The binder covers a surface of the YagK/YfjJ domain-containing protein from Vibrio made up of the target's N-terminal strand, the loops that follow it, the start of a helix and a loop near the C-terminus. The structures and binding effects described here all come from computation, and only experiments could confirm them.

Target sequence: MDSLITMHPTHKNVAYVNYKKQQQPIFFYESGIYIDILLSAFEQLDSLFSYYSKVTVVFLQLHQPSYSDSNKLISLLCQRLIKKIKKRYNCTRVAYSWVREEGEHGNNLHYHMAIMVNGSLCKSGYHINKDTDKIWRSLGSSHSYTWTVKRNTYRLQREGKDHLIRAARMRISYAAKKATKDFKQKRKFGCSQIKPRYADTIP

Starting design, a 75-residue minibinder: MRLLIEVDKKGNTRLTPQDKDLSGLVGLKIIKFSNGDLIAEYKDQEVFIIKKSADYWNAIIEVKDGKLKLIKQEN

Modelled complex:
């Protein structure tokens, strides 16, 4: 039995989630937090670290100018983007997570996405940013677009510089927002299901 | 300051502050048991158990004047 979440003793917009016996800082705002969605995204990053010593994480924001109950477009984006990343970087595993956010008046959608790739093969977010925007615009209406904010790319290592992993996890938590009308349904997020490598393989 | 806790039938948990000033939640801790019950602690001093009442349920808890209180629980 481990704590689920502990609010920071003095800082109102920070909480700690217990993740693999570590207290991971996360953002906590008025919009609240989905704990299990957050942990699922953390697990995908760790799954990649079970295969690779370096992981590049790229954060993306996508705008859909029309409302839909469906997440079909973001699912199609993920499918096409992953295929293109695998071809461009000659890699076999791409992890992702996205969180759905409805616009203020319920007439548009935003998606906050993290893309995770073998960092020895992909050392920059440049092509991922361009490919995402191109695919997203082609799938949506004429007003669909993406944003790239400063420092949207994190170059992480399994060994050393642990503060960067904590920062990337904290950035993942910032994307989590109260999004949809129905808590009972999991229309609020998508996540890859890459299984971790078992380390004790003796050929 | 009040906090809404929502738990679905798979045990997925959402926490939503019910007030704009989150300073009242500072020091609050939520612990989940494997049976789905929750424990709420406030600055390691106040403890009470929120028992799972259904597959889907929610609860509102309040931190006020150094005390932790269960306001409402629904299923």
């Amino acid at each position: 039995m481990d704590s689920l979440i502990t609010m920071h003793p003095t800082h109102k917009n920070v909480a700690y989630v217990n993740y693999k016996k570590q207290q991971q800082p996360i953002f906590f705002y008025e919009s609240g937090i989905y704990i299990d969605i957050l942990l699922s995204a953390f697990e995908q990053l760790d799954s990649l670290f079970s295969y690779y010593s370096k992981v590049t994480v790229v954060f993306l924001q996508l705008h859909q100018p029309s409302y839909s109950d469906s997440n079909k477009l973001i699912s199609l984006l993920c499918q096409r983007l992953i295929k293109k990343i695998k071809k461009r970087y000659n890699c076999t595993r791409v992890a992702y997570s996205w969180v759905r956010e409805e616009g203020e008046h319920g007439n548009n959608l935003h998606y906050h996405m993290a893309i995770m790739v073998n960092g020895s093969l992909c050392k920059s977010g440049y092509h991922i940013n361009k490919d995402t925007d191109k695919i997203w615009r082609s799938l949506g209406s004429s007003h669909s677009y993406t944003w790239t904010v400063k420092r949207n790319t994190y170059r992480l290592q399994r060994e050393g510089k642990d503060h960067l992993i904590r920062a990337a996890r904290m950035r993942i938590s910032y994307a989590a927002k109260k999004a949809t009308k129905d808590f009972k349904q999991k229309r609020k997020f998508g996540c890859s299901q890459i299984k971790p490598r078992y380390a004790d393989t003796i050929p | 300051m009040r906090l809404l806790i929502e738990v679905d039938k798979k045990g997925n948990t959402r926490l939503t502050p019910q007030d704009k000033d989150l300073s009242g939640l500072v020091g609050l801790k939520i612990i989940k048991f494997s049976n789905g019950d929750l424990i709420a602690e406030y600055k390691d001093q106040e403890v009470f158990i929120i028992k799972k009442s259904a597959d889907y349920w929610n609860a509102i808890i309040e931190v006020k004047d150094g005390k932790l209180k269960l306001i409402k629980q629904e299923n």

The binder's second strand makes backbone hydrogen bonds with target I33 and I35, and its third strand pairs with the target from L4 to H8. The binder loop between these strands lies against target P9, T10, K12 and F28 to E30. Each mutant is built on the current lead, initially the starting design, and compared with it. Mutations always refer to the binder.

## P17T/K20L

Q: What follows from P17T/K20L, in the second strand and the loop after it?

A: The mutant ranks far worse. In the lead, binder P17 rests against target F28 and E30, and binder K20 grazes E30. The mutant cannot be placed reliably on the target, so its contacts are unknown. Losing either the rigid proline ring or a positive charge near the glutamate could matter, but the pair does not separate them.

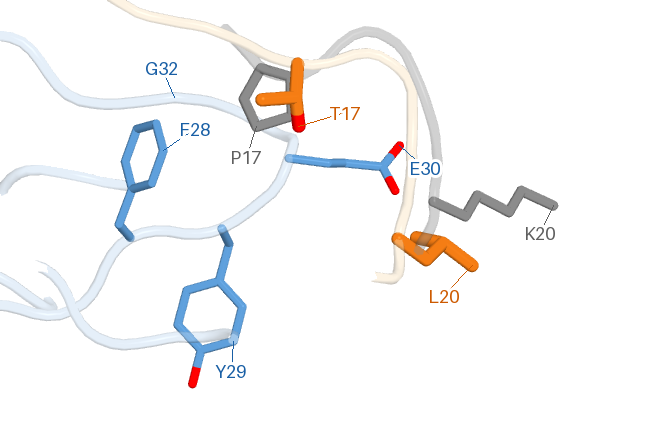
P17T/K20L near target F28, Y29, E30 and G32, with old side chains in gray, new ones in orange and target residues in blue. Each close-up shows one of several predicted models, with close polar atoms joined by dashes; the description keeps to bonds found in a majority of the models.

## L22F

Q: How does the loop mutation L22F fare?

A: It is expected to be a stronger binder. The leucine lies against target F28, Y29 and E30. Phenylalanine keeps these neighbors and also reaches target K12, while binder T16 comes into contact with target G32. A broad ring probably suits this patch of aromatic residues and long side chains. L22F becomes the current lead.

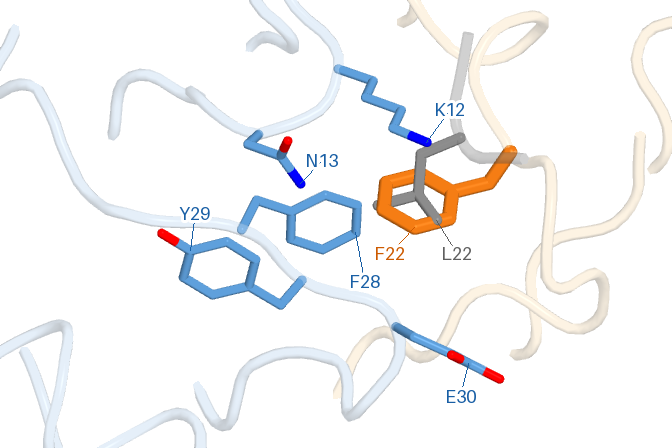
L22F beside target K12, F28, Y29 and E30.

## L25Y/L28D

Q: What does L25Y/L28D do to the loop and third strand?

A: It brings a large predicted loss. Binder L25 only brushes target M7, while binder L28 makes a backbone hydrogen bond with it. No dependable bound structure emerges for the mutant. Aspartate is a poor strand former and would put a charge near methionine, although the bulkier tyrosine could also be responsible.

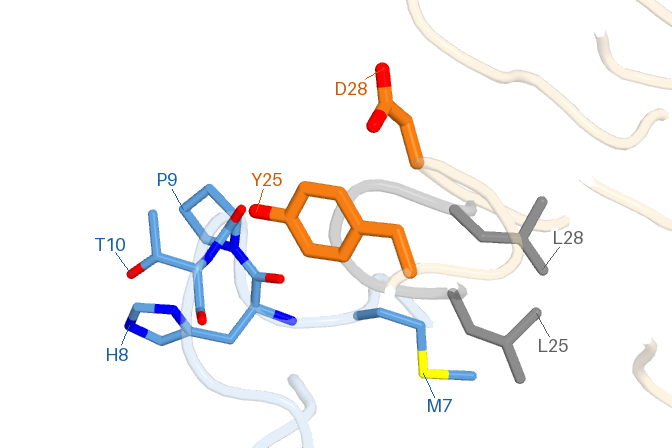
L25Y/L28D laid onto the earlier design's pose, near target M7, H8, P9 and T10.

## N12Y

Q: What is the effect of N12Y, in the second strand?

A: Predicted affinity is much lower. Like the asparagine, the tyrosine touches target D36, and it adds target F189. Binder R14 also gains a hydrogen bond to the backbone of target S31. However, binder G27 loses its backbone hydrogen bond with target H8. Accommodating the ring may shift the binder enough to disturb strand pairing elsewhere.

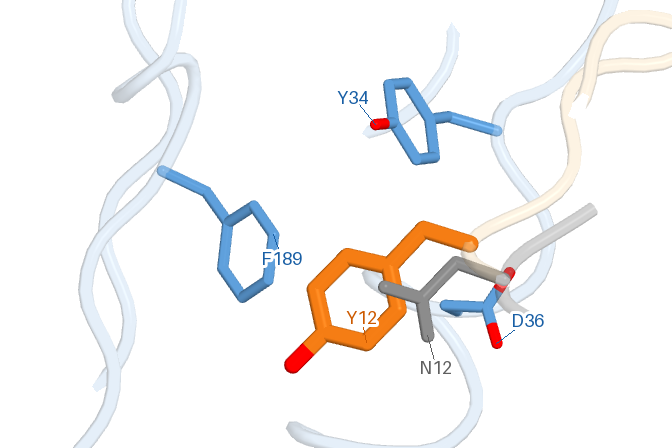
N12Y beside target Y34, D36 and F189.

## V26F

Q: How does V26F, just before the third strand, compare with the lead?

A: It is expected to be a weaker binder. Valine sits against target P9, T10 and K12. Phenylalanine touches these and target H11, and binder G27 gains a backbone hydrogen bond with target M7. The added contacts do not explain the loss, though a large nonpolar ring may be ill suited to this mostly polar loop.

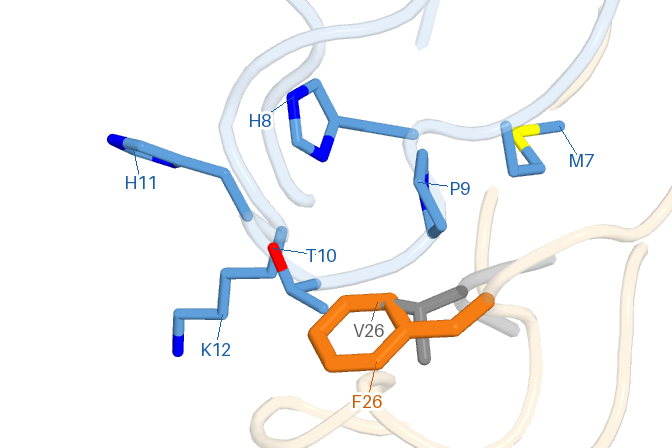
V26F against the target stretch from M7 to K12.

## T13L

Q: What happens with T13L, in the second strand?

A: The predicted loss is large. The threonine touches target L4, and its backbone hydrogen bonds to target I35 and D36. Leucine keeps the I35 bond and leans on that residue, but loses L4 and the D36 bond. Farther away, binder V26 parts from target T10 and K12, and binder G27 no longer bonds with target H8. The longer side chain seems to change how the whole binder sits.

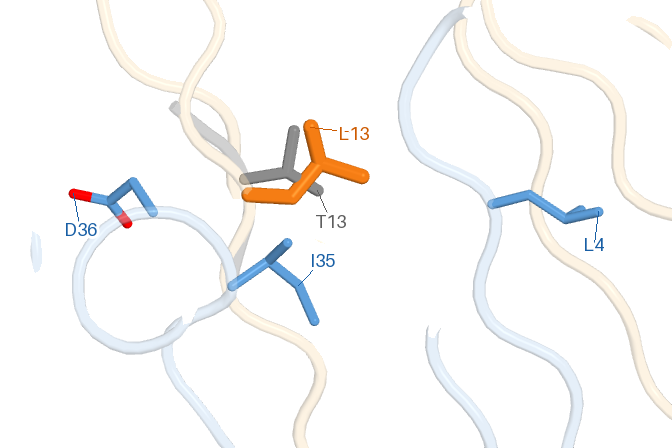
T13L among target L4, I35 and D36.

## P17Y/V26L

Q: Where does P17Y/V26L, in the second strand and the loop, rank?

A: It ranks far worse, and its placement on the target is uncertain. The mutations enlarge both the proline facing target F28 and E30 and the valine facing target P9, T10 and K12. Crowding at either site is plausible, but neither mutation can be singled out.

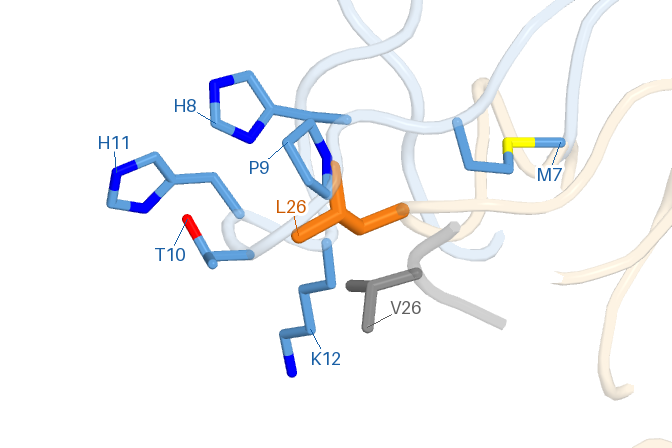
V26L from the P17Y/V26L mutant, laid onto the earlier design's pose near target M7 to K12.

## L15G

Q: What comes of L15G, in the middle of the second strand?

A: The mutant is expected to be a much weaker binder. The leucine contacts target I5 and makes a backbone hydrogen bond with target I33. With glycine, no reliable binding arrangement is found. Removing the side chain probably leaves a hydrophobic gap and loosens the strand that supplies the hydrogen bond.

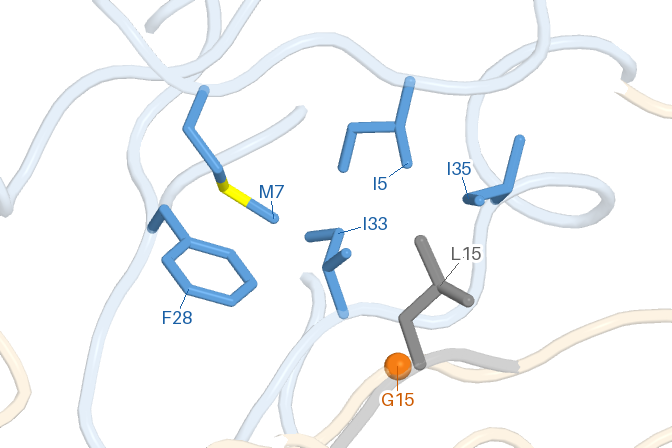
L15G near target I5, M7, F28, I33 and I35.

## G27Y

Q: How does G27Y, at the start of the third strand, turn out?

A: Predicted affinity is far lower. The glycine makes a backbone hydrogen bond with target H8. Tyrosine loses it and only skims target M7, while binder V26 loses touch with target T10 and K12. Glycine likely permits a close approach or backbone shape that tyrosine cannot match.

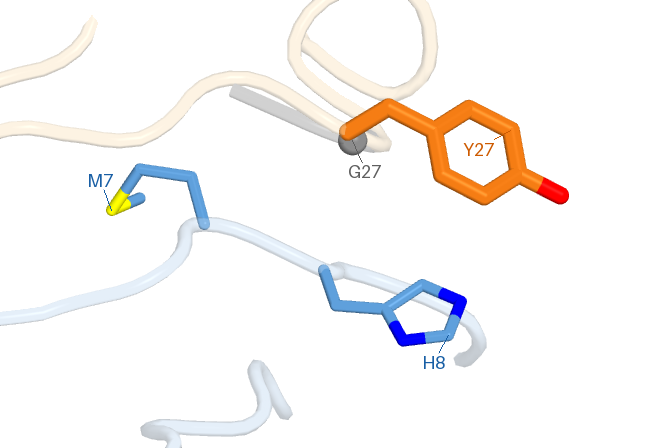
G27Y near target M7 and H8, with the old binder laid onto the new pose.

## I31S

Q: What does I31S, farther along the third strand, change?

A: It gives a predicted gain. Isoleucine touches target M1 and S3, whereas serine touches only M1, and binder K29 also loses contact with S3. In exchange, binder K32 forms a backbone hydrogen bond with target D2, and binder I39 meets target M1. The smaller side chain may let the target's N-terminus settle closer and extend the strand pairing. I31S is carried forward with L22F.

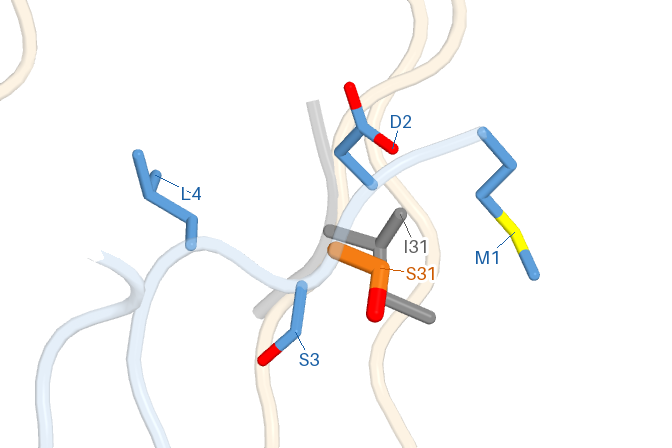
I31S beside target M1, D2, S3 and L4.

## E41R

Q: What is the result of E41R, in the fourth strand?

A: The mutant ranks about the same. Neither glutamate nor arginine keeps a consistent contact with the target, which probably explains why reversing the charge matters so little. The current lead stays as it is.

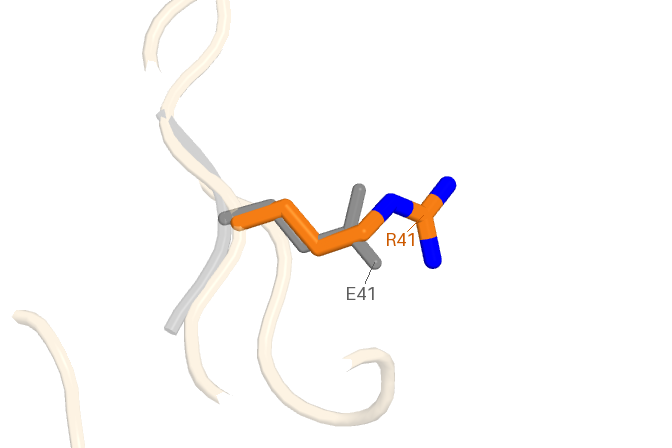
E41R, with no target residue close enough to be drawn.

## P17A

Q: How does P17A, in the second strand, affect predicted binding?

A: It causes a large predicted loss. Proline fits against target F28 and E30, which alanine scarcely reaches. Binder R14 gains a hydrogen bond to target Y34, while binder N12 loses contact with that residue. The proline ring probably provides both a close fit and a backbone restraint that a methyl group cannot replace.

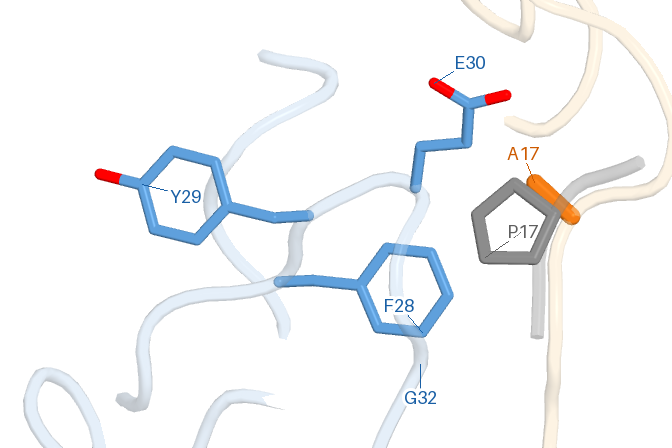
P17A near target F28, Y29, E30 and G32.

## L3E/K20Y

Q: What about L3E/K20Y, in the first strand and the loop?

A: This mutant ranks far worse and has no trustworthy bound structure. Binder L3 makes only glancing contact with target F28, as does binder K20 with target K12 and E30, so the contacts explain little. Glutamate might destabilize the binder's hydrophobic interior, or the loop might miss its lysine.

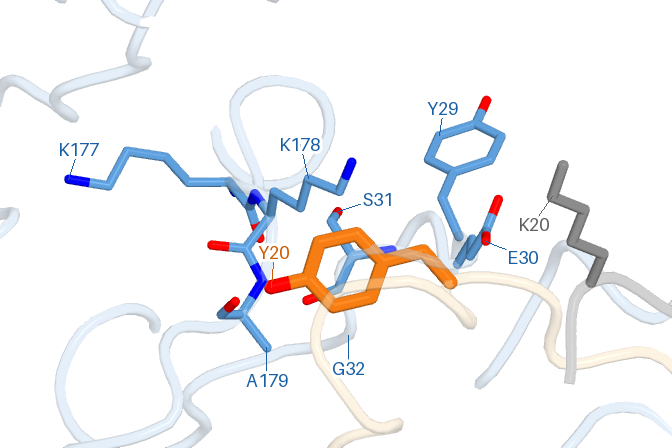
K20Y from the L3E/K20Y mutant, laid onto the earlier design's pose near target Y29 to G32 and K177 to A179.

## P17M

Q: What does methionine do at the same second-strand position as the earlier alanine, in P17M?

A: Predicted affinity is much lower. Where proline meets target F28 and E30, methionine offers a long, flexible side chain, and the binder can no longer be positioned with confidence. Since smaller and larger replacements both fare badly, proline's particular shape and rigidity appear to be what counts.

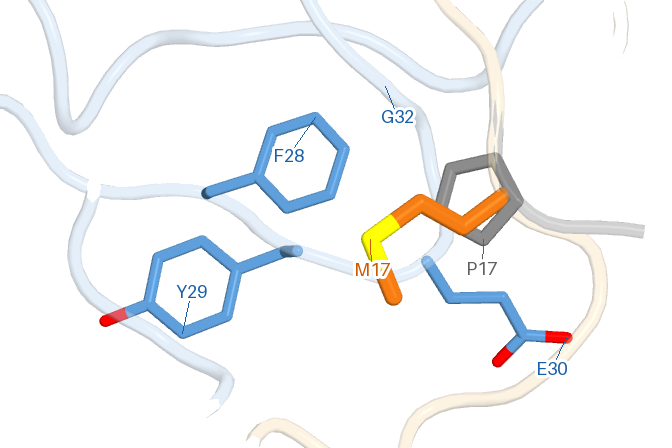
P17M laid onto the earlier design's pose, near target F28, Y29, E30 and G32.

## V26Q/E41R

Q: How does V26Q/E41R, in the loop and fourth strand, compare?

A: It is expected to be a stronger binder. Glutamine keeps valine's contacts with target P9, T10 and K12 and adds a hydrogen bond to the T10 backbone. Binder R41 now touches target M1, and binder G27 gains a backbone hydrogen bond with target M7. E41R alone made little difference, which points toward the glutamine, but V26Q is not tested alone and the two may cooperate. Both join the current lead.

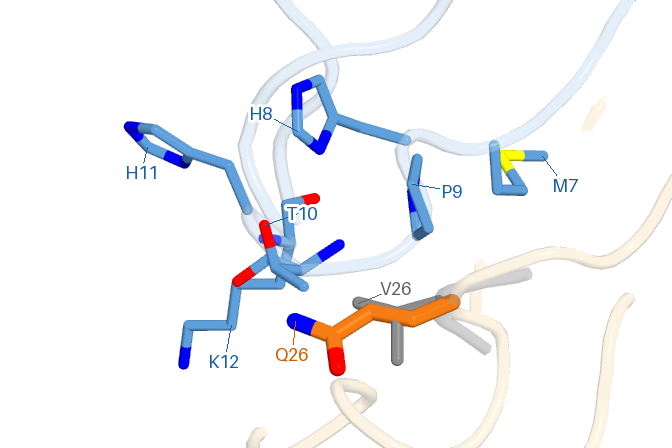
V26Q from the V26Q/E41R mutant, beside target M7 to K12.

## G27L

Q: What is the outcome of G27L, in the third strand?

A: The mutant ranks worse. In the current lead, the glycine makes backbone hydrogen bonds with target M7 and H8. Leucine keeps the M7 bond and touches target P9, but loses the H8 bond, and binder Q26 separates from target K12. As with tyrosine, a bulky side chain here seems to disturb the fit against the target loop.

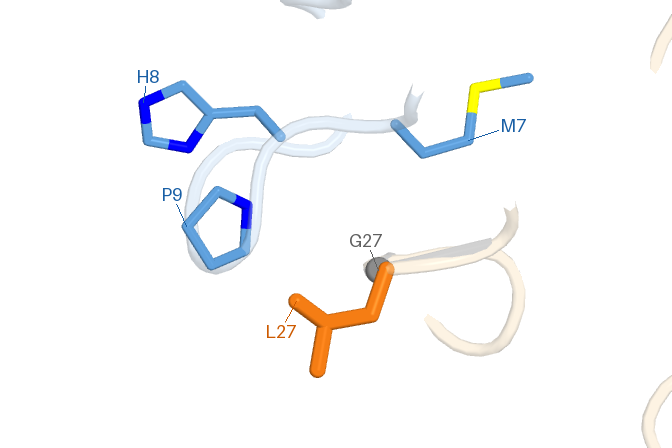
G27L beside target M7, H8 and P9.

## Q26K

Q: How does the loop mutation Q26K fare?

A: Predicted affinity is essentially unchanged. Lysine reproduces glutamine's contacts with target P9, T10 and K12, including the hydrogen bond to the T10 backbone, and binder K29 regains contact with target S3. A flexible hydrogen-bond donor seems to serve here whether charged or neutral. The current lead keeps Q26.

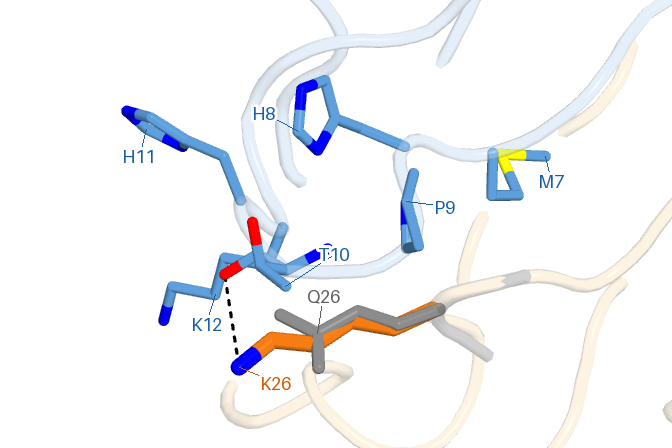
Q26K against target M7 to K12.

## The design and its target

The best design overall carries L22F/V26Q/I31S/E41R. It ranks far better than the starting design, and its interface is predicted with confidence.

Final sequence: MRLLIEVDKKGNTRLTPQDKDFSGLQGLKISKFSNGDLIARYKDQEVFIIKKSADYWNAIIEVKDGKLKLIKQEN

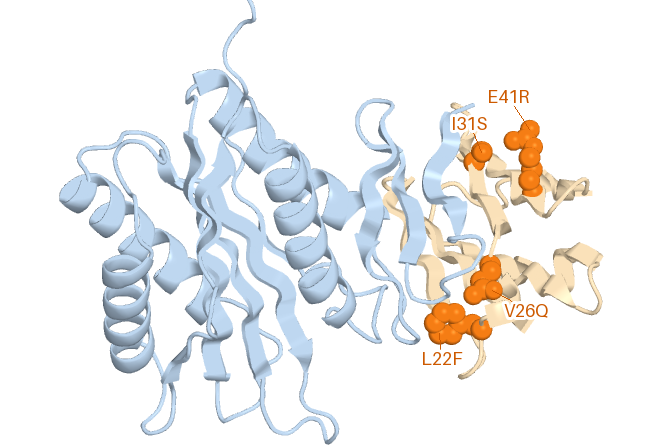
The whole final complex, with the target in pale blue, the binder in pale orange and the side chains that differ from the start as orange spheres.

The predictions favor a binder that maintains backbone pairing on both sides, with target D2 to H8 along its third strand and target I33 and I35 along its second. On the second strand, they favor a compact T13, a hydrophobic L15 against target I5 and I35, and proline at 17 against target F28 and E30. On the third, they favor glycine at 27 and a small residue such as serine at 31. The connecting loop does best with phenylalanine at 22 and a flexible polar residue, glutamine or lysine, at 26 that can bond to the target T10 backbone. Binder E6, D8, R14 and Y56 cover target F183, though their importance is untested, and the charge at binder position 41 matters little by itself.

The predictions disfavor replacing binder P17, stripping the side chain from L15, and placing aromatic rings at 12 or 26 or added bulk at 13 or 27. An extra side-chain contact tends to be a poor trade when it costs backbone hydrogen bonds with the target.